Student: What chemical problem does this site on an SRPBCC family protein pose for a nanobody?

Tutor: Its helices and loops mix greasy side chains with charged ones. A binder has to cover the former without burying the latter unpartnered. Every structure and outcome here is computed, and nothing is measured.

Student: The target sequence is: MGPRAGRLTFEGDFATLTFERTLRHPVEAVWEAITDPEHLAQWYLTQARLDPRRGGTIDYLSGPARLHVTGKILAWEPPRVFEHEWNVEPRKDLAKGERSIVRWELTPVGDTTLLRFSHRRLTRQTAVVFAGGMHAFLDRLEDQLEGRPLGDWLTRVGQVRPEYPQWGSGGGADR

The starting nanobody, our first template, is: EVQLVESGGGLVQAGGSLRLSCVASGIDVEDGILAWYRQPPGNERDWVATIYGFYTKYADSVKGRFTVSRDNAKNTLYLQMNSLEPEDTATYYCWDYDSRIWGQGTLVTVSS

Structure prediction before any mutation:
Amino acid sequence: MGPRAGRLTFEGDFATLTFERTLRHPVEAVWEAITDPEHLAQWYLTQARLDPRRGGTIDYLSGPARLHVTGKILAWEPPRVFEHEWNVEPRKDLAKGERSIVRWELTPVGDTTLLRFSHRRLTRQTAVVFAGGMHAFLDRLEDQLEGRPLGDWLTRVGQVRPEYPQWGSGGGADR
Amino acid sequence: EVQLVESGGGLVQAGGSLRLSCVASGIDVEDGILAWYRQPPGNERDWVATIYGFYTKYADSVKGRFTVSRDNAKNTLYLQMNSLEPEDTATYYCWDYDSRIWGQGTLVTVSS
Repeated sequence: MGPRAGRLTFEGDFATLTFERTLRHPVEAVWEAITDPEHLAQWYLTQARLDPRRGGTIDYLSGPARLHVTGKILAWEPPRVFEHEWNVEPRKDLAKGERSIVRWELTPVGDTTLLRFSHRRLTRQTAVVFAGGMHAFLDRLEDQLEGRPLGDWLTRVGQVRPEYPQWGSGGGADR
Repeated sequence: EVQLVESGGGLVQAGGSLRLSCVASGIDVEDGILAWYRQPPGNERDWVATIYGFYTKYADSVKGRFTVSRDNAKNTLYLQMNSLEPEDTATYYCWDYDSRIWGQGTLVTVSS
């Protein structure tokens, strides 16, 4: 696995997906990219509505699958911390729905930003799919910050999947 | 050792429905990038649908009539085909992106 790859950890029936990225951009630029609906529509392929405050709400059509995600904002500490519920109602391909939590932490390091992302309390089904998907989204976030063209998300997923062979091979995984 | 085995093809009248199955081994359909293609008689293979996680995409010619889905417990990919037309007559194949492996195909014939 490369240094940009996500990490899956499992505890009982739940999984936590984490990423850590060093972005060569000031924290304010990264904060805008992860909270502004116009930015989220580009790199994250997400139609976003949010009430930006602790106790506010998010209401997303998330990713190319347009998953309807709702939740409360649990922490809103610009430009450093954005934590929110990530809830999906039950549906045919996700019978129990999803009731999970996303947290973004941004730490300025000189003129750069250390981004930590976590998505916890995921079902195993969702976690294994989201690892490659979120990897591709974070690559697109970096491209957007650098002013580079955004490539096709699914194509990027295919390119990064070799970094996660144990998750896709059907073997016993402890990740 | 990836293997994909399609089944469920047959003869059906226009307006009818069929469900195709693709049983996978050597990969997990739960997180795979998987697709259906079809090859009409005397023609090249055409893309029909792709599934990855919760994302699905369809060729314009089948949108609204065909649905791709999967059963993770059976490690099986499905193609539900409704409102079939004679133009849907083809051999249908499933395909795995990572291994580049095709199944052997299942024939669907739609009569008028």

Numbering runs sequentially along each chain, with no antibody scheme. Edited residues are the binder's, and the partners they touch are the target's.

Take Y52F with F54G, in CDR2. Y52 hydrogen-bonds to the V129 backbone and lies against V129, W153, L154 and V157. F54 touches L67, D93, L94 and F130.

Tutor: This candidate is predicted to bind far more weakly, with no reliable placement. Losing a hydrogen bond and a whole ring together probably removes too much anchoring.

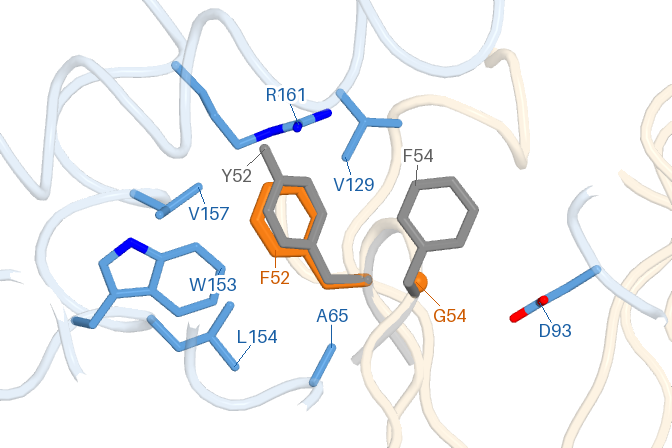
Y52F and F54G, overlaid on the template's pose near target D93, V129 and W153, with old side chains gray, new ones orange and target residues blue. Only one of the repeated predictions is pictured each time, with dashes for its possible hydrogen bonds; the text counts only contacts that most of the models share.

Student: What about Y52I, Y55S and D98F? Besides Y52's contacts, Y55 rests on P64, A65, W153 and L154, and D98 forms a salt bridge with R161.

Tutor: They are expected to reduce affinity sharply. The binder finds no dependable position, plausibly because two rings and a charge pair vanish at once.

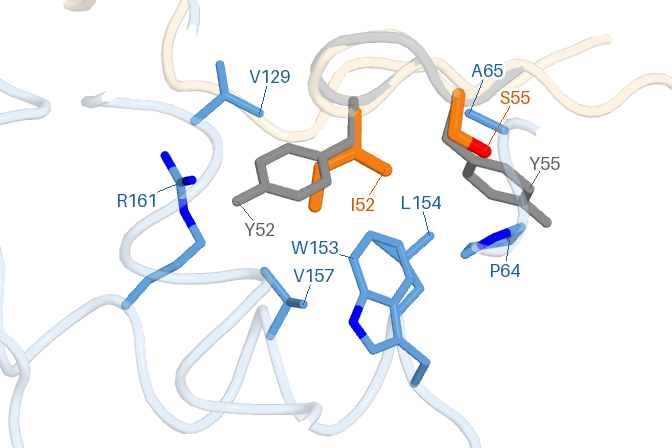
Y52I and Y55S, overlaid on the template's pose near target P64, W153 and L154.

Student: And G32S with Y52F? G32 only grazes R161, while Y52 has its backbone hydrogen bond.

Tutor: The pair is inferior by the score. F52 keeps the packing without the bond, S32 brushes R161 and Q166, and the binder's Y55 leaves A65. The lost bond may matter, but neither edit is isolated.

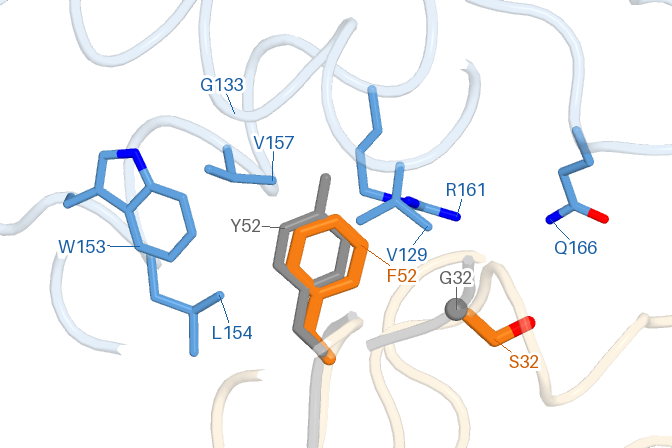
Y52F and G32S beside target V129, W153 and R161.

Student: Y52Q, F54D and Y55H put polar groups where three rings cover V129, L94 and L154, among others. What follows?

Tutor: Predicted binding is much weaker, and no convincing complex emerges. Polar groups are probably poor cover for these greasy residues.

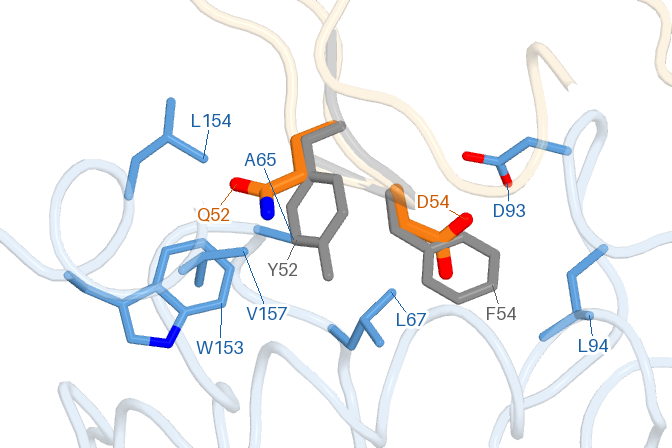
Y52Q and F54D, overlaid on the template's pose near target D93, L94 and W153.

Student: Suppose Y52M, F54Y and D98S, changing the partners of W153, L94 and R161 respectively?

Tutor: That is predicted to diminish binding greatly. The placement is too uncertain to read contacts from, though giving up both the ring at 52 and the salt bridge could explain it.

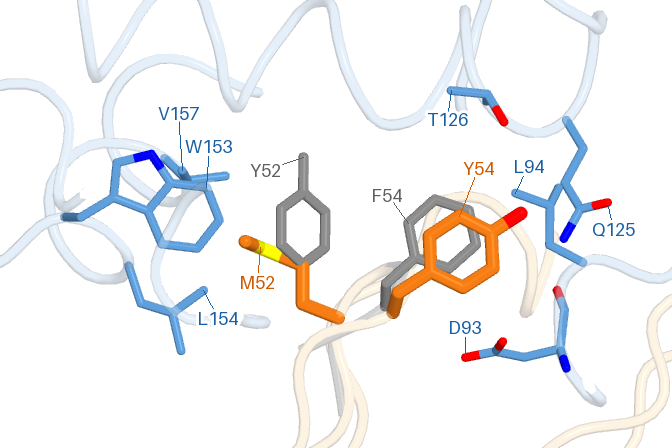
Y52M and F54Y, overlaid on the template's pose near target L94, W153 and L154.

Student: How do D31A, Y97N and S99N fare? D31's backbone bonds to R161, Y97 leans on G158, and S99 has no stable partner.

Tutor: This candidate is predicted to bind more tightly and becomes the template. A31 retains the backbone bond, which needs no particular side chain. Neither asparagine makes a lasting contact here, so the contacts don't explain the gain.

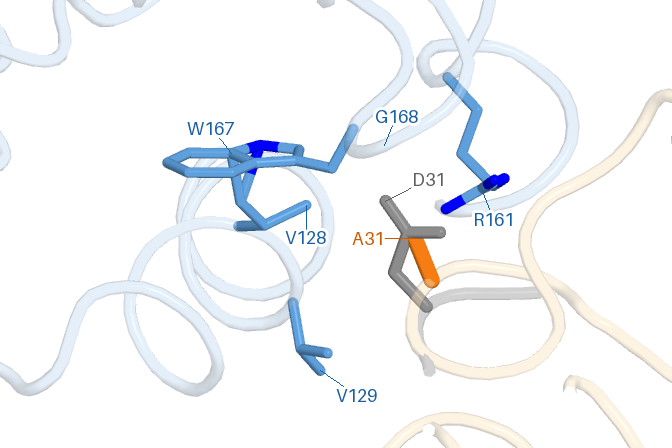
D31A near target R161 and W167.

Student: Now E30F with Y52F? E30 lies against Q125, and Y52 still bonds to V129, its ring now also reaching R161.

Tutor: Together they are expected to enhance affinity, and both carry forward. F30 touches V129 as well as Q125, while F52 keeps all its packing. Extra nonpolar cover may outweigh the lost hydrogen bond, which is evidently dispensable in this setting.

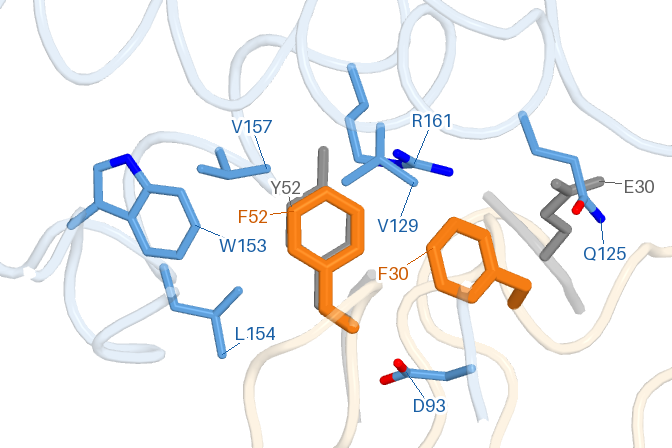
E30F and Y52F beside target Q125, V129 and W153.

Student: Consider G32S, G53F and F54G. The glycines barely reach R161 and V129 respectively, and F54 covers L67, D93, L94 and F130.

Tutor: The result is far inferior by the score. F53 spreads over A65, L67, L94, V129 and F130, but G54 only skims A65 and D93, and S32 hardly meets R161. The new ring apparently cannot stand in for the old.

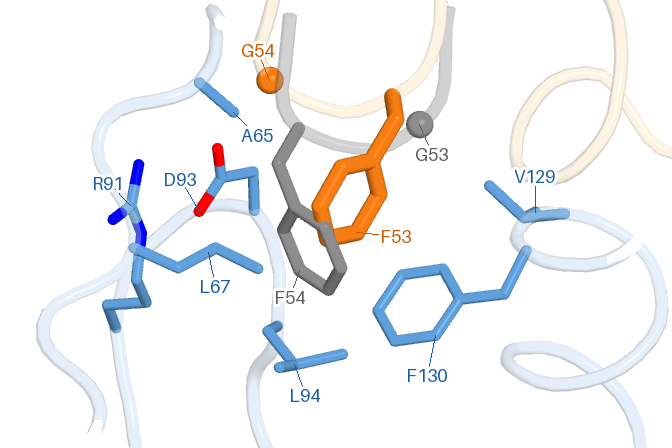
G53F and F54G near target L67, L94 and F130.

Student: What if G32S and G53F, at those lightly touching glycines, come with I33L? I33 sits against V157 and R161.

Tutor: That combination is predicted to boost binding and becomes the template. L33 keeps both partners, S32 still grazes R161, and F53 covers V129 and F130. The binder's F54 trades F130 for R91, its F30 trades V129 for D93, and its K57 gains L154. Having rings at both 53 and 54 probably helps, although I33L may contribute.

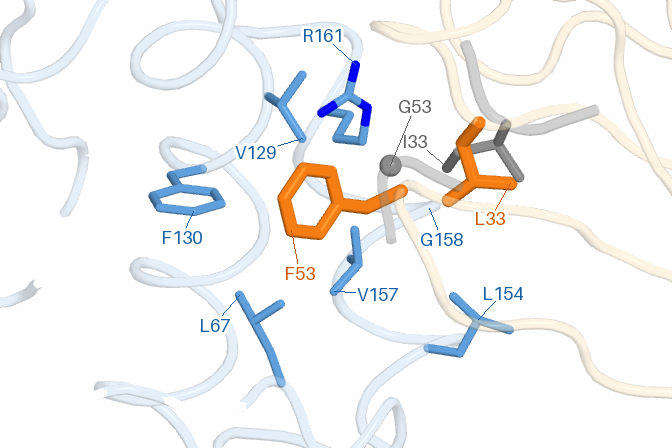
I33L and G53F near target V129, F130 and V157.

Student: How about D28S, F54S and Y55Q? D28 hydrogen-bonds to Q125 and W167, F54 touches R91, D93 and L94, and Y55 touches P64, A65 and L154.

Tutor: The prediction is weaker binding. S28 and Q55 bond to the backbones of W167 and P64, but S54 reaches only D93. Although the binder's F53 picks up A65, D93 and L94, this seems insufficient repayment for two rings.

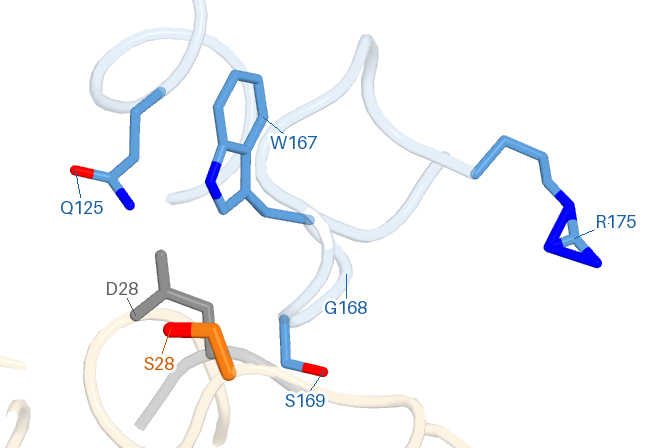
D28S near target Q125 and W167.

Student: And D28F, F30Q and N97D? D28 holds Q125 and W167, F30 meets D93 and Q125, and in this template N97 bonds to the G158 backbone.

Tutor: Expected affinity falls steeply. The binder shifts, with F28 on W167 and R175, Q30 bonded to Q125, and D97 scarcely touching G158. Losing the hydrogen bonds at 28 and 97, plus one from framework N72 to target D93, may be responsible.

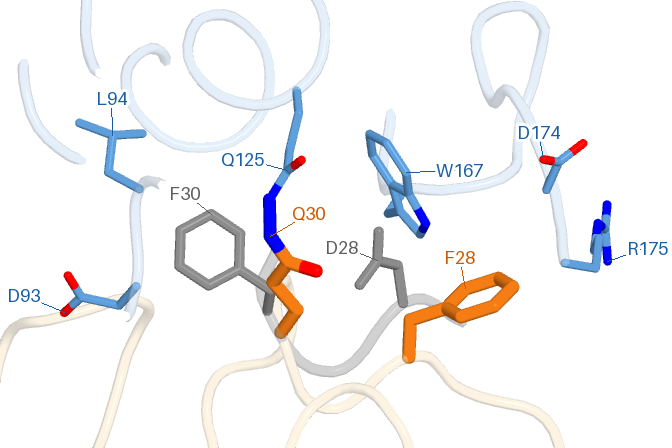
D28F and F30Q near target Q125, W167 and R175.

Student: F53Y and F54S add hydroxyls where F53 covers V129 and F130, and F54 covers R91, D93 and L94. What happens?

Tutor: Binding is predicted to be far weaker. Both new residues hydrogen-bond to D93, Y53 through the target's backbone, yet R91 loses its ring and the binder's D28 and A31 release W167. Bonds that compete with water probably cannot replace that packing.

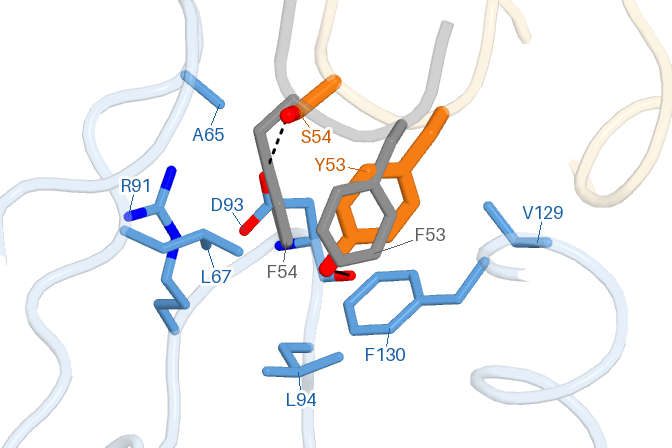
F53Y and F54S near target R91, D93 and L94.

Student: What of S32R, F53Y and N97Y? S32 grazes R161, F53 lies on V129 and F130, and N97 bonds to G158.

Tutor: By the score, they are greatly inferior. R32 bonds to Q166 and the W167 backbone but brings positive charge close to R161. Y53 loses F130, and Y97 has no steady partner. Repulsion and lost contacts may both count.

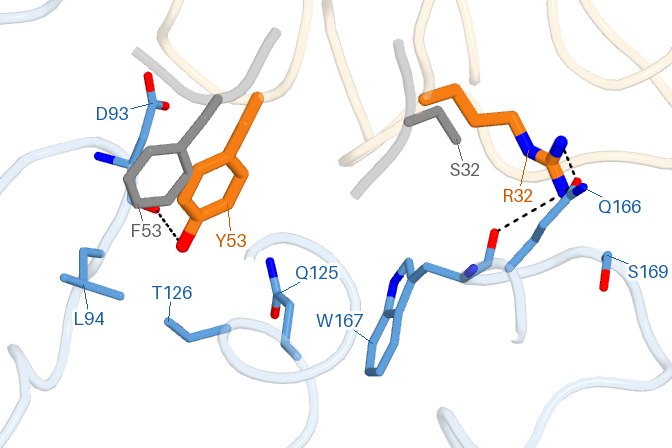
F53Y and S32R near target D93, Q166 and W167.

Student: Take T50L, F53E and Y55L. T50 touches L154, F53 touches V129 and F130, and Y55 touches P64, A65 and L154.

Tutor: They are expected to reduce affinity greatly. L50 keeps L154, L55 loses it, and the binder's D28 lets go of W167. E53 still meets V129 and F130, but a carboxylate against such greasy partners is probably costly.

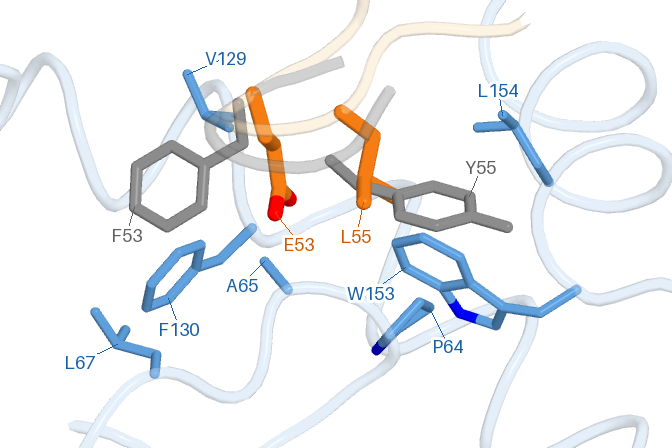
Y55L and F53E near target V129, F130 and L154.

Student: And F54I with R100M? F54 lies on R91, D93 and L94, while R100 bonds to the G158 backbone.

Tutor: This candidate is predicted to bind much more weakly. I54 touches A65, L67 and D93 instead, and M100 has no lasting contact. Greasiness alone may not substitute for a flat ring, though the lost bond could matter as much.

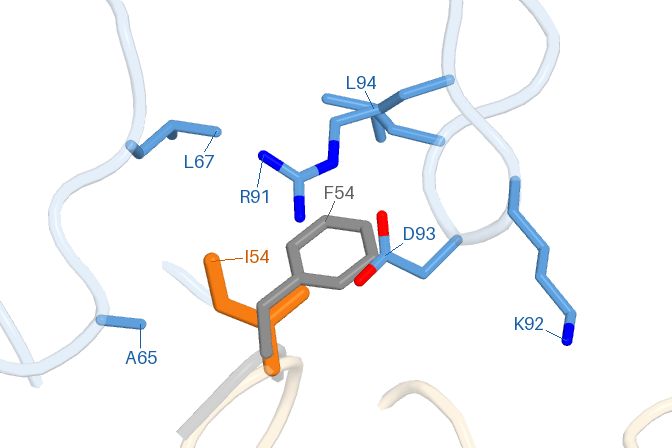
F54I near target L67, R91 and D93.

Student: What about A31R, K57L and N99T? A31 bonds through its backbone to R161 and touches W167. K57 pairs with D152 and touches L154, and N99 now bonds to Q166.

Tutor: These are predicted to diminish binding severely. R31 adds a bond to the Q166 backbone, but L57 keeps only L154 and T99 just brushes S169. The binder shifts, and its D28 loses Q125 and W167. Breaking these polar links is a likely cause.

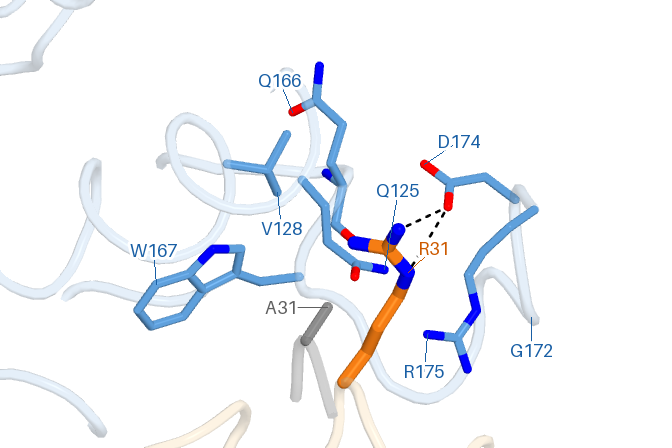
A31R near target Q125, Q166 and W167.

Student: Which design comes out best overall?

Tutor: The template carrying E30F, D31A, G32S, I33L, Y52F, G53F, Y97N and S99N. It is far superior to the start by the score, with a confidently modelled interface.

Its sequence is: EVQLVESGGGLVQAGGSLRLSCVASGIDVFASLLAWYRQPPGNERDWVATIFFFYTKYADSVKGRFTVSRDNAKNTLYLQMNSLEPEDTATYYCWDNDNRIWGQGTLVTVSS

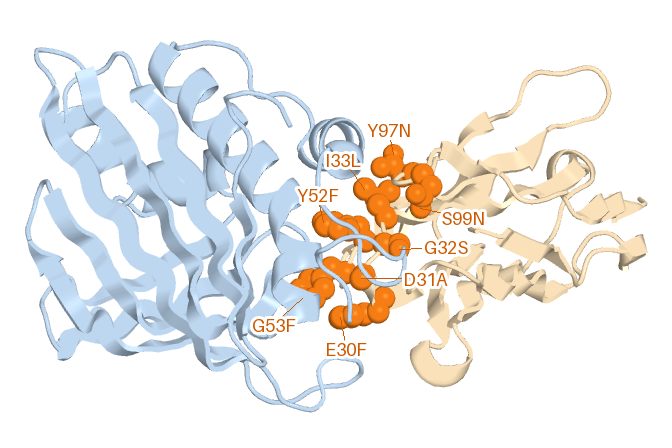
The final complex, with the target pale blue, the binder pale orange and side chains that differ from the start as orange spheres.

Student: So what does this target want from a binder?

Tutor: The predictions favor an aromatic CDR2: F52 against target W153, L154 and V157, F53 on V129 and F130, F54 on R91, D93 and L94, and Y55 on P64, A65 and L154. In CDR1, they favor a ring at 30, a small residue at 31 and an aliphatic one at 33.

Around that core, they favor keeping the salt bridges from binder D98 to target R161 and from K57 to D152. The same goes for hydrogen bonds from binder D28 to Q125 and W167, N72 to D93, N97 and R100 to the G158 backbone, and N99 to Q166.

They disfavor replacing the CDR2 rings with small, aliphatic or charged residues, putting tyrosine at 53, and placing arginine at 31 or 32, near target R161. Since the edits come in groups, each single-position preference remains an inference.